Researcher: This site mixes acidic, basic and hydrophobic side chains with exposed backbone, so a binder must replace the water around polar groups while fitting the greasy ones. The target is the HTH-type transcriptional activator AllS from Halomonadaceae, possibly a single domain of it, and the binder is a nanobody, numbered sequentially.

Target: MFMIQPQWLRTFETLVESGSFTRAAERLDLTQAAVSQHIKHLETRLGQLLLRQSRSLELTRLAMLCLTINRSCGSPISVYSSA

Starting nanobody: QVQLVESGGGLVQPGGSLRLSCAASGSDFSVYSRGWYRQAPGKQRELVAHIALRGTTNYADSVKGRFTISRDNAKNTVYLQMNSLKPEDTAVYYCNEARVRITDDGWPTESDVDSWGQGTQVTVSS

A model of the two together, with the target as the first chain:
């Protein structure tokens, strides 16, 4: 099954807006481990969304495109048109 | 080239209010977070307020309830409404933009800033 669960996208959006795994977990009523798993599921389907920096994680260009046009994260055709 | 221009600073009495503006040009406003830092003489620059891509705000404890950050995407402008000003708020205020970062406490660090404005002086004195 190659479908992206809507809850994974919601988790990623909440992570970006709140700025931390802890705050996102609190807002979603999930554990930090669950938040991390949702991000891993997304990255398995879409490619890398977060880049490790020394003290933080930076969003990739793919992640930023997904957040600005929302539906492109869940659609292979939208990914082509974004490029 | 991103250019950030602050305005709205000045001299004000304790208890007064000021509204700072930060206009941006040359960037895609929708993909950056924005913030206001301040630096008092002889002190380190500190983050005062931060607004995320979709409007989530965060404030330093010292200004919570007194300062409000907002953004107008159509004008590429971020505002800082400063009420109930105190002498301790005296500083040069800088706006910034940064690519979105995920940190331990959700509070971005100065090293994550991509661009700075030139600064606007705020002086709170009798």
């Amino acid at each position: 099954m190659f479908m992206i669960q809507p809850q994974w996208l919601r988790t990623f959006e909440t992570l970006v807006e709140s700025g931390s795994f802890t705050r996102a977990a609190e807002r979603l009523d999930l554990t930090q481990a669950a938040v991390s798993q949702h991000i891993k599921h997304l990255e398995t389907r879409l490619g890398q969304l977060l880049l490790r920096q020394s003290r933080s994680l930076e969003l990739t260009r793919l992640a930023m495109l997904c957040l600005t046009i929302n539906r492109s994260c869940g659609s292979p055709i939208s990914v082509y048109s974004s490029a | 080239q991103v250019q950030l221009v602050e305005s709205g600073g000045g001299l004000v009495q304790p208890g007064g209010s000021l509204r700072l503006s930060c206009a941006a040009s040359g960037s895609d406003f929708s993909v950056y977070s924005r913030g206001w830092y301040r630096q008092a003489p002889g002190k380190q620059r500190e983050l005062v307020a931060h607004i995320a891509l979709r409007g989530t705000t965060n404030y330093a404890d010292s200004v919570k309830g007194r300062f409000t950050i907002s953004r107008d995407n159509a004008k590429n402008t971020v505002y800082l409404q400063m009420n109930s000003l105190k002498p301790e708020d005296t500083a040069v205020y800088y706006c910034n933009e940064a690519r979105v970062r995920i940190t331990d406490d959700g509070w971005p660090t100065e090293s994550d800033v991509d661009s700075w404005g030139q600064g606007t002086q705020v002086t709170v004195s009798s």

Modeller: All the structures and binding effects here are computed, not measured. At the start, CDR1 touches target M64, CDR2 gathers around target E17, and CDR3 lies between target G19 and L57.

Researcher: How do R54Y in CDR2 and W107E in CDR3 look for binding?

Modeller: Promising: predicted binding improves. Y54 gives up arginine's salt bridge to target E13 and hydrogen bond to the L67 backbone, but rests against E13 and E17. Where W107 had no steady contact, E107 pairs with target R23, and the binder's G106 backbone bonds to R23 as N58 lets go. Either substitution could be responsible, and both enter the working design.

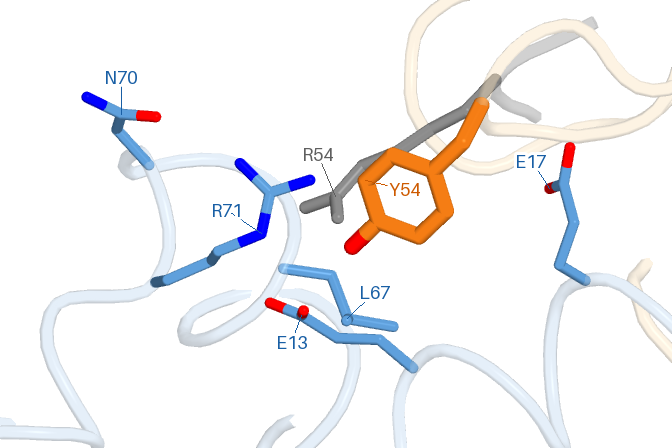
R54Y near target E13, E17 and L67, with the old side chain gray, the new one orange and target residues blue. Here and below, any dashes link polar atoms that lie close in one sampled model; the description keeps to bonds found in a majority of the models.

Researcher: Are V100Y and G106D, both in CDR3, likely to strengthen binding?

Modeller: No, they probably weaken it greatly, and the complex cannot be modelled reliably. V100 sits against target V16 and L59, where tyrosine may be too bulky, though the loss of glycine could also matter.

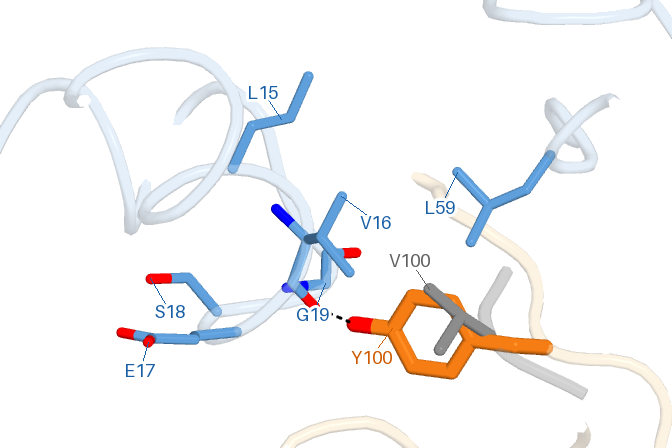
V100Y near target V16 and L59.

Researcher: Is binding diminished with G106S and S111L in CDR3?

Modeller: Yes, sharply, in the prediction. S106 keeps the backbone bond to target R23, and position 111 makes no steady contact either way. Binder D105 loses its bond to R23 while T103 gains one to target F21, which hardly explains so large a drop.

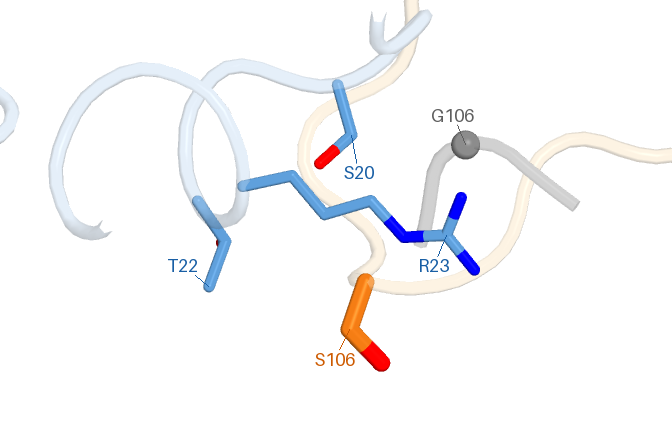
G106S near target S20, T22 and R23, with the old binder laid onto the new pose.

Researcher: Do S30L in CDR1 and D105S in CDR3 compromise binding?

Modeller: No, they are a predicted improvement, and both are kept. S30 only grazes target T68, whereas leucine settles against M64, plausibly burying hydrophobic surface. S105 holds target R23 through its backbone, as aspartate did, although binder R101 loses some contact with target E58.

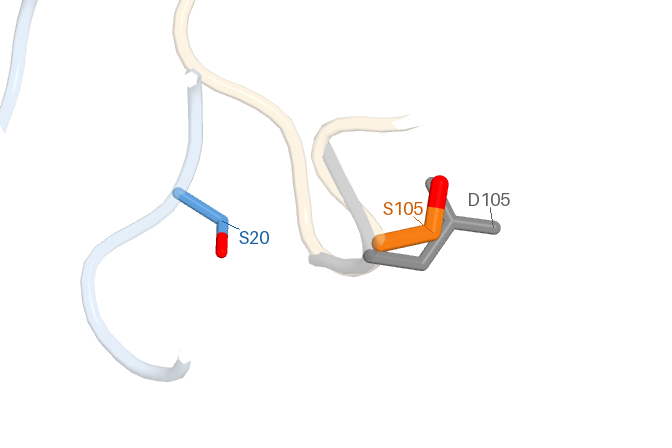
D105S near target S20.

Researcher: Say whether L30Q and I102L, in CDR1 and CDR3, hurt or help.

Modeller: They hurt predicted binding. Polar Q30 leaves target M64 and just brushes T68. L102 keeps the backbone pairing with target L57 but trades S20 and F21 for L50, so this hydrophobic patch may be sensitive to where the side chain branches.

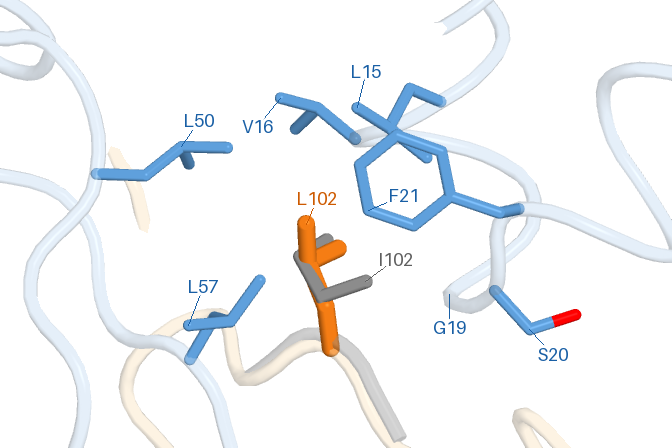
I102L among target L15, F21, L50 and L57.

Researcher: If built, would a variant with L53M in CDR2 and D104E in CDR3 beat the working design?

Modeller: Probably not; they'd be even. M53 retains the backbone bond to target E17 and adds contact with L67, while either acid at 104 only skims target S20 and T22. Neither is adopted.

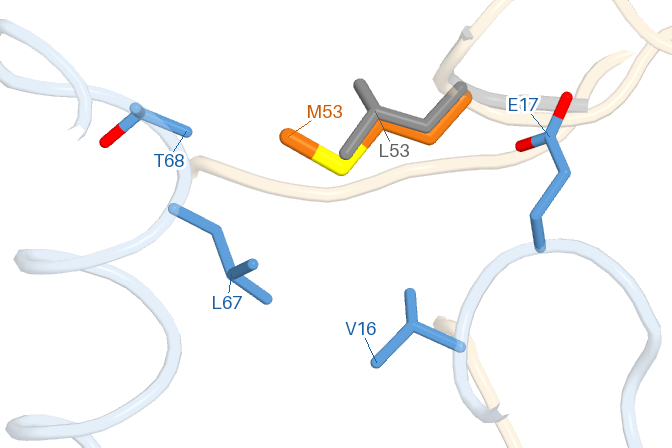
L53M near target E17 and L67.

Researcher: How do Y54G and T103R look?

Modeller: Very poor; predicted binding collapses, with no dependable placement. Glycine removes the ring lying on target E13 and E17. Arginine adds bulk and charge where CDR3's T103 pairs backbones with target G19. Either could be disruptive.

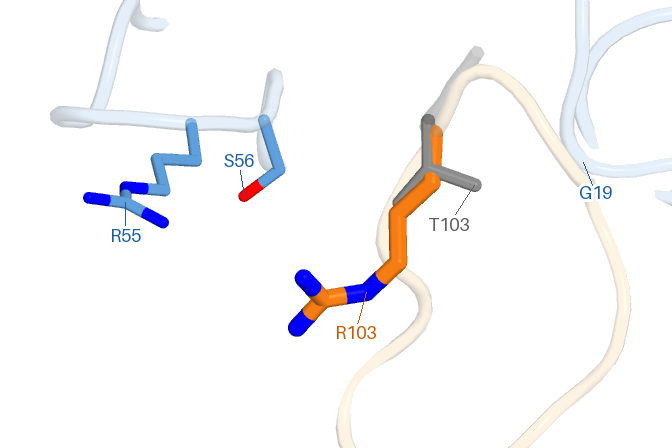
T103R near target G19, R55 and S56.

Researcher: Are I102Y and T103H likely to strengthen binding?

Modeller: No, they probably weaken it severely, and the pose becomes uncertain. These positions bond to the backbone of target L57 and G19, and the rings may prevent that close approach.

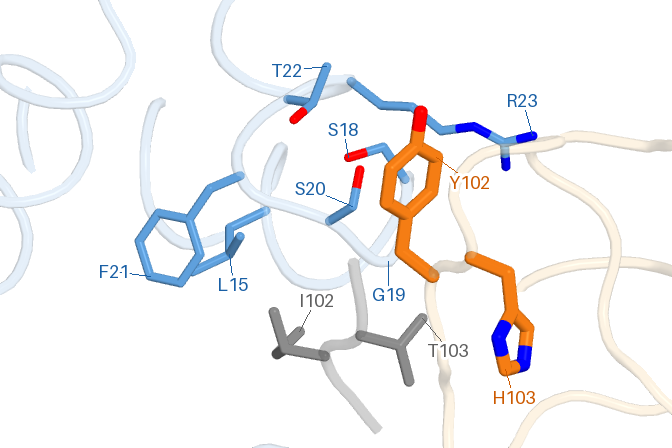
I102Y and T103H near target L15, G19 and F21, with the variant laid onto the earlier design's pose.

Researcher: Is binding diminished with D104N and E107Y?

Modeller: Yes, it is predicted to be. N104 remains peripheral. Y107 touches and hydrogen-bonds to target R23, but the salt bridge goes, as does binder S105's bond to R23. That suggests an acid suits this arginine better.

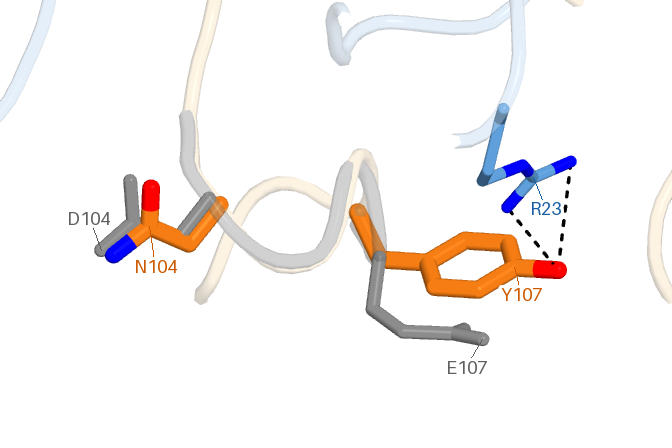
E107Y and D104N with target R23.

Researcher: Do V100F and R101H in CDR3 compromise binding?

Modeller: Yes, heavily, by prediction, leaving no trustworthy pose. Another aromatic replaces the valine against target V16 and L59, and histidine, mostly neutral, is a poor stand-in for the arginine paired with target E58.

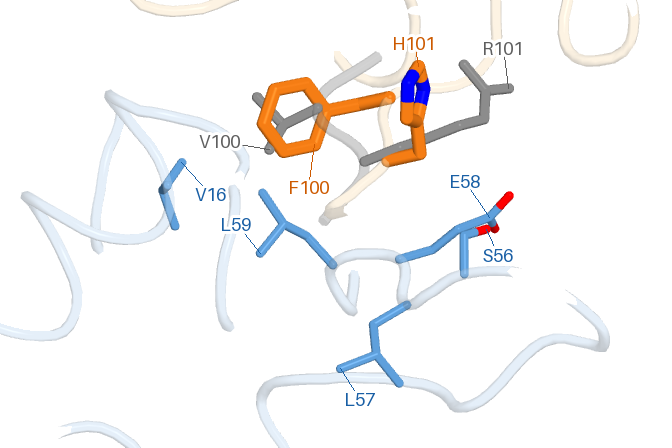
V100F and R101H near target V16, E58 and L59.

Researcher: Do T56N in CDR2 and R101H hurt or help?

Modeller: They hurt predicted binding badly. N56 keeps the backbone bond to target E17 but loses threonine's side-chain bond. H101 bonds to target S56 and touches E58 without a salt bridge. Weaker pairing with both glutamates is a plausible cause.

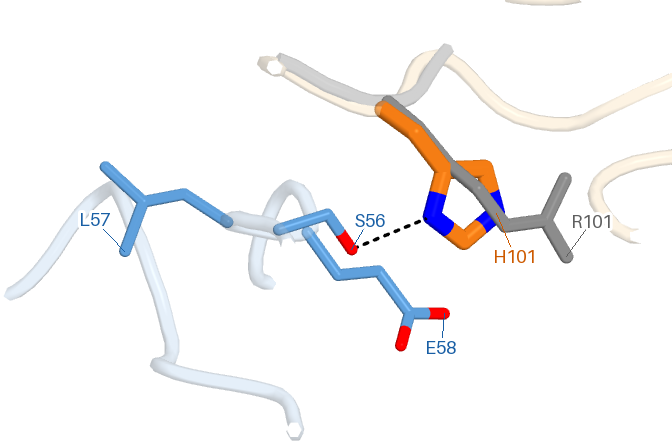
R101H near target S56, L57 and E58.

Researcher: Would S33R and R34Y in CDR1 beat the working design?

Modeller: Most likely, yes, and both are carried forward. Unlike serine, R33 reaches the target, bonding to the backbone of V16. Position 34 makes no steady contact before or after. Binder L30 and L53 also gain backbone bonds to target R71, with L30 now leaning on it, so the pair may reseat the loops.

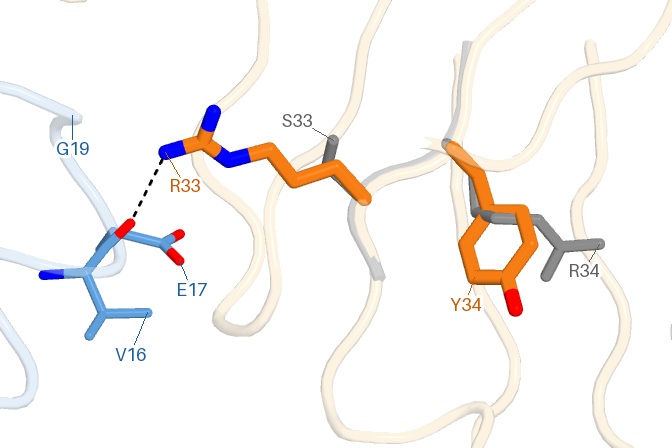
S33R and R34Y near target V16, E17 and G19.

Researcher: How do L30D and G106D look?

Modeller: Poor; predicted binding deteriorates. D106 forms a salt bridge with target R23, but D30 loses leucine's hold on target R71. Binder L53, Y54 and S105 also lose bonds to target R71, E13 and R23, respectively. The new charge pair apparently cannot cover those losses.

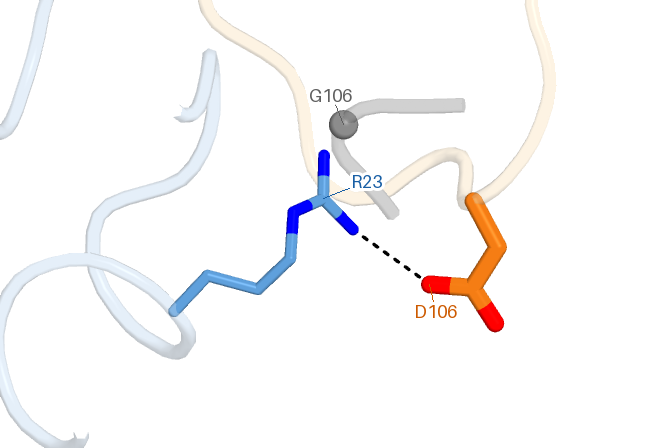
G106D with target R23, the old binder laid onto the new pose.

Researcher: Are R101F and I102M likely to strengthen binding?

Modeller: No, they probably weaken it considerably. F101 touches target S56 and E58 but cannot form the salt bridge. M102, like leucine earlier, exchanges target F21 for L50. Both charge and shape may matter here.

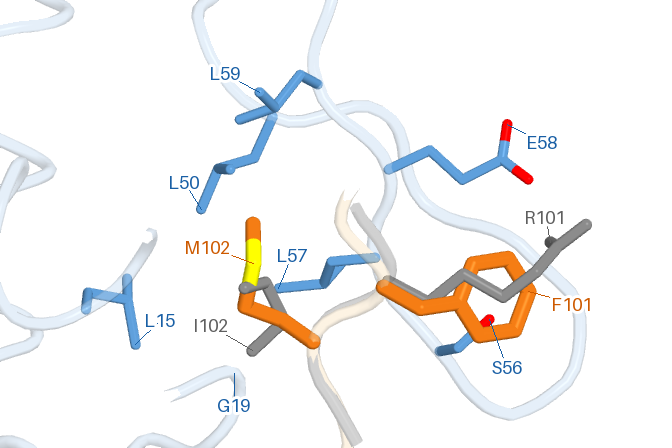
I102M and R101F near target L15, L50, L57 and E58.

Researcher: Is binding diminished with V31P in CDR1 and R101D?

Modeller: Yes, steeply, as modelled. D101 puts a like charge near target E58 and touches only S56. P31 keeps target M64 and adds L59, but binder L30 and L53 lose target R71, perhaps because proline reshapes CDR1.

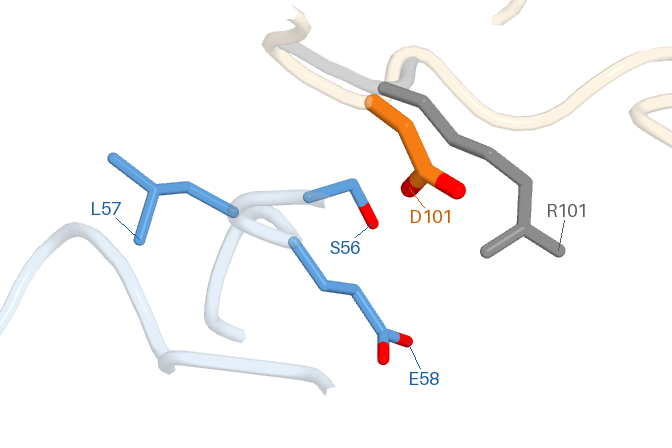
R101D near target S56, L57 and E58.

Researcher: Do Y54M and T56I compromise binding?

Modeller: Yes, the predicted loss is large. Removing the hydroxyls costs Y54's bond to target E13 and T56's bonds to E17 and R27, and T56's backbone bond goes too. Binder L30 and R33 also lose target R71 and V16. Added contact with target L67 seems no replacement.

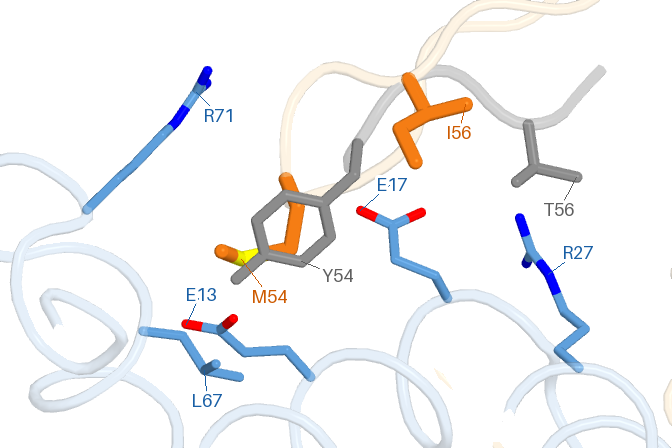
Y54M and T56I near target E13, E17, R27 and L67.

Researcher: Do Y54I and G106R hurt or help?

Modeller: They greatly hurt predicted binding, and no reliable pose emerges. Isoleucine lacks the ring and hydroxyl that meet target E13, while arginine brings positive charge toward target R23, a likely repulsion.

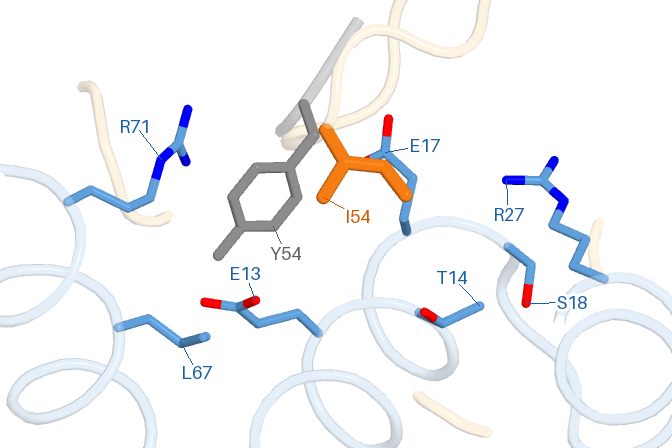
Y54I near target E13, E17 and R71, with the variant laid onto the earlier design's pose.

Researcher: Would Y54F and T103S beat the working design?

Modeller: Probably not; they would fall short. F54 still lies on target E13 and E17, but loses the hydrogen bond to E13 and swaps R71 for L67. S103 preserves the pairing with target G19. That points to tyrosine's hydroxyl, though threonine's methyl may count too.

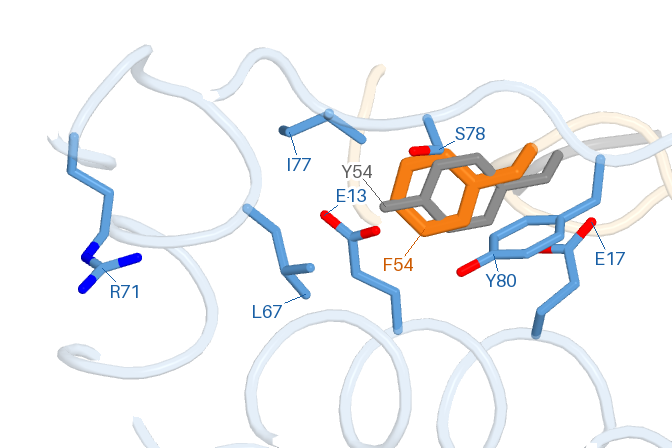
Y54F near target E13, E17, L67 and R71.

Researcher: How do V31R in CDR1 and R99N in CDR3 look?

Modeller: Very poor; predicted binding falls a long way. R31 still touches target M64, but brings charge to a hydrophobic contact. R99 forms a salt bridge with target E58, whereas the shorter, neutral asparagine makes no steady contact.

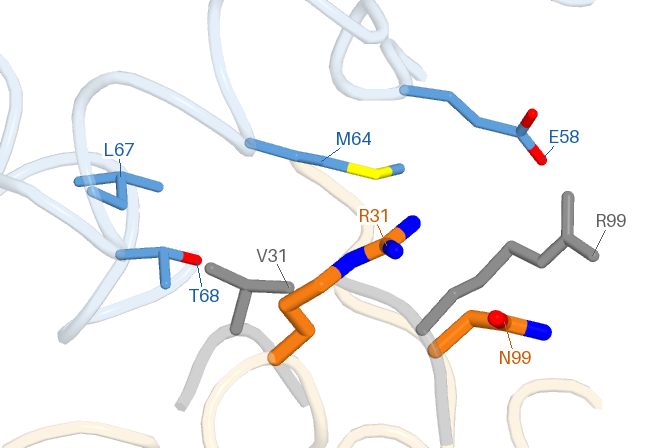
V31R and R99N near target E58 and M64.

Researcher: Which design comes out best overall?

Modeller: The working design carrying S30L, S33R, R34Y, R54Y, D105S and W107E. Its interface is confidently modelled, and it is predicted to bind far better than the starting nanobody.

Final nanobody: QVQLVESGGGLVQPGGSLRLSCAASGSDFLVYRYGWYRQAPGKQRELVAHIALYGTTNYADSVKGRFTISRDNAKNTVYLQMNSLKPEDTAVYYCNEARVRITDSGEPTESDVDSWGQGTQVTVSS

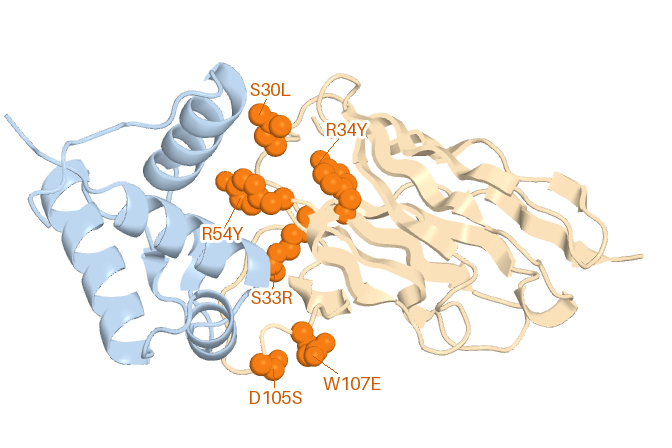
The final complex, with the target pale blue, the binder pale orange and side chains that differ from the start as orange spheres.

Researcher: What does this target want from a binder?

Modeller: Substitutions come in pairs, so individual preferences are inferred. In CDR3, the predictions favor arginines at 99 and 101 for target E58, compact V100 against target V16 and L59, and I102 against target L15 and F21. The backbones of 102 and 103 pair with target L57 and G19. Target R23 is best met by an acid at 107 and the backbones of 105 and glycine 106.

In CDR2, they favor the hydroxyl-bearing Y54 and T56 for target E13, E17 and R27. In CDR1, they favor hydrophobic L30 and V31 near target R71 and M64, with R33 reaching the target's V16 backbone. Positions 53 and 104 appear to tolerate conservative changes.

They disfavor aromatics at 100, bulky residues at 103, polar ones at 30, replacing I102 or G106, and giving up the charges or hydroxyls that meet the target's charged side chains.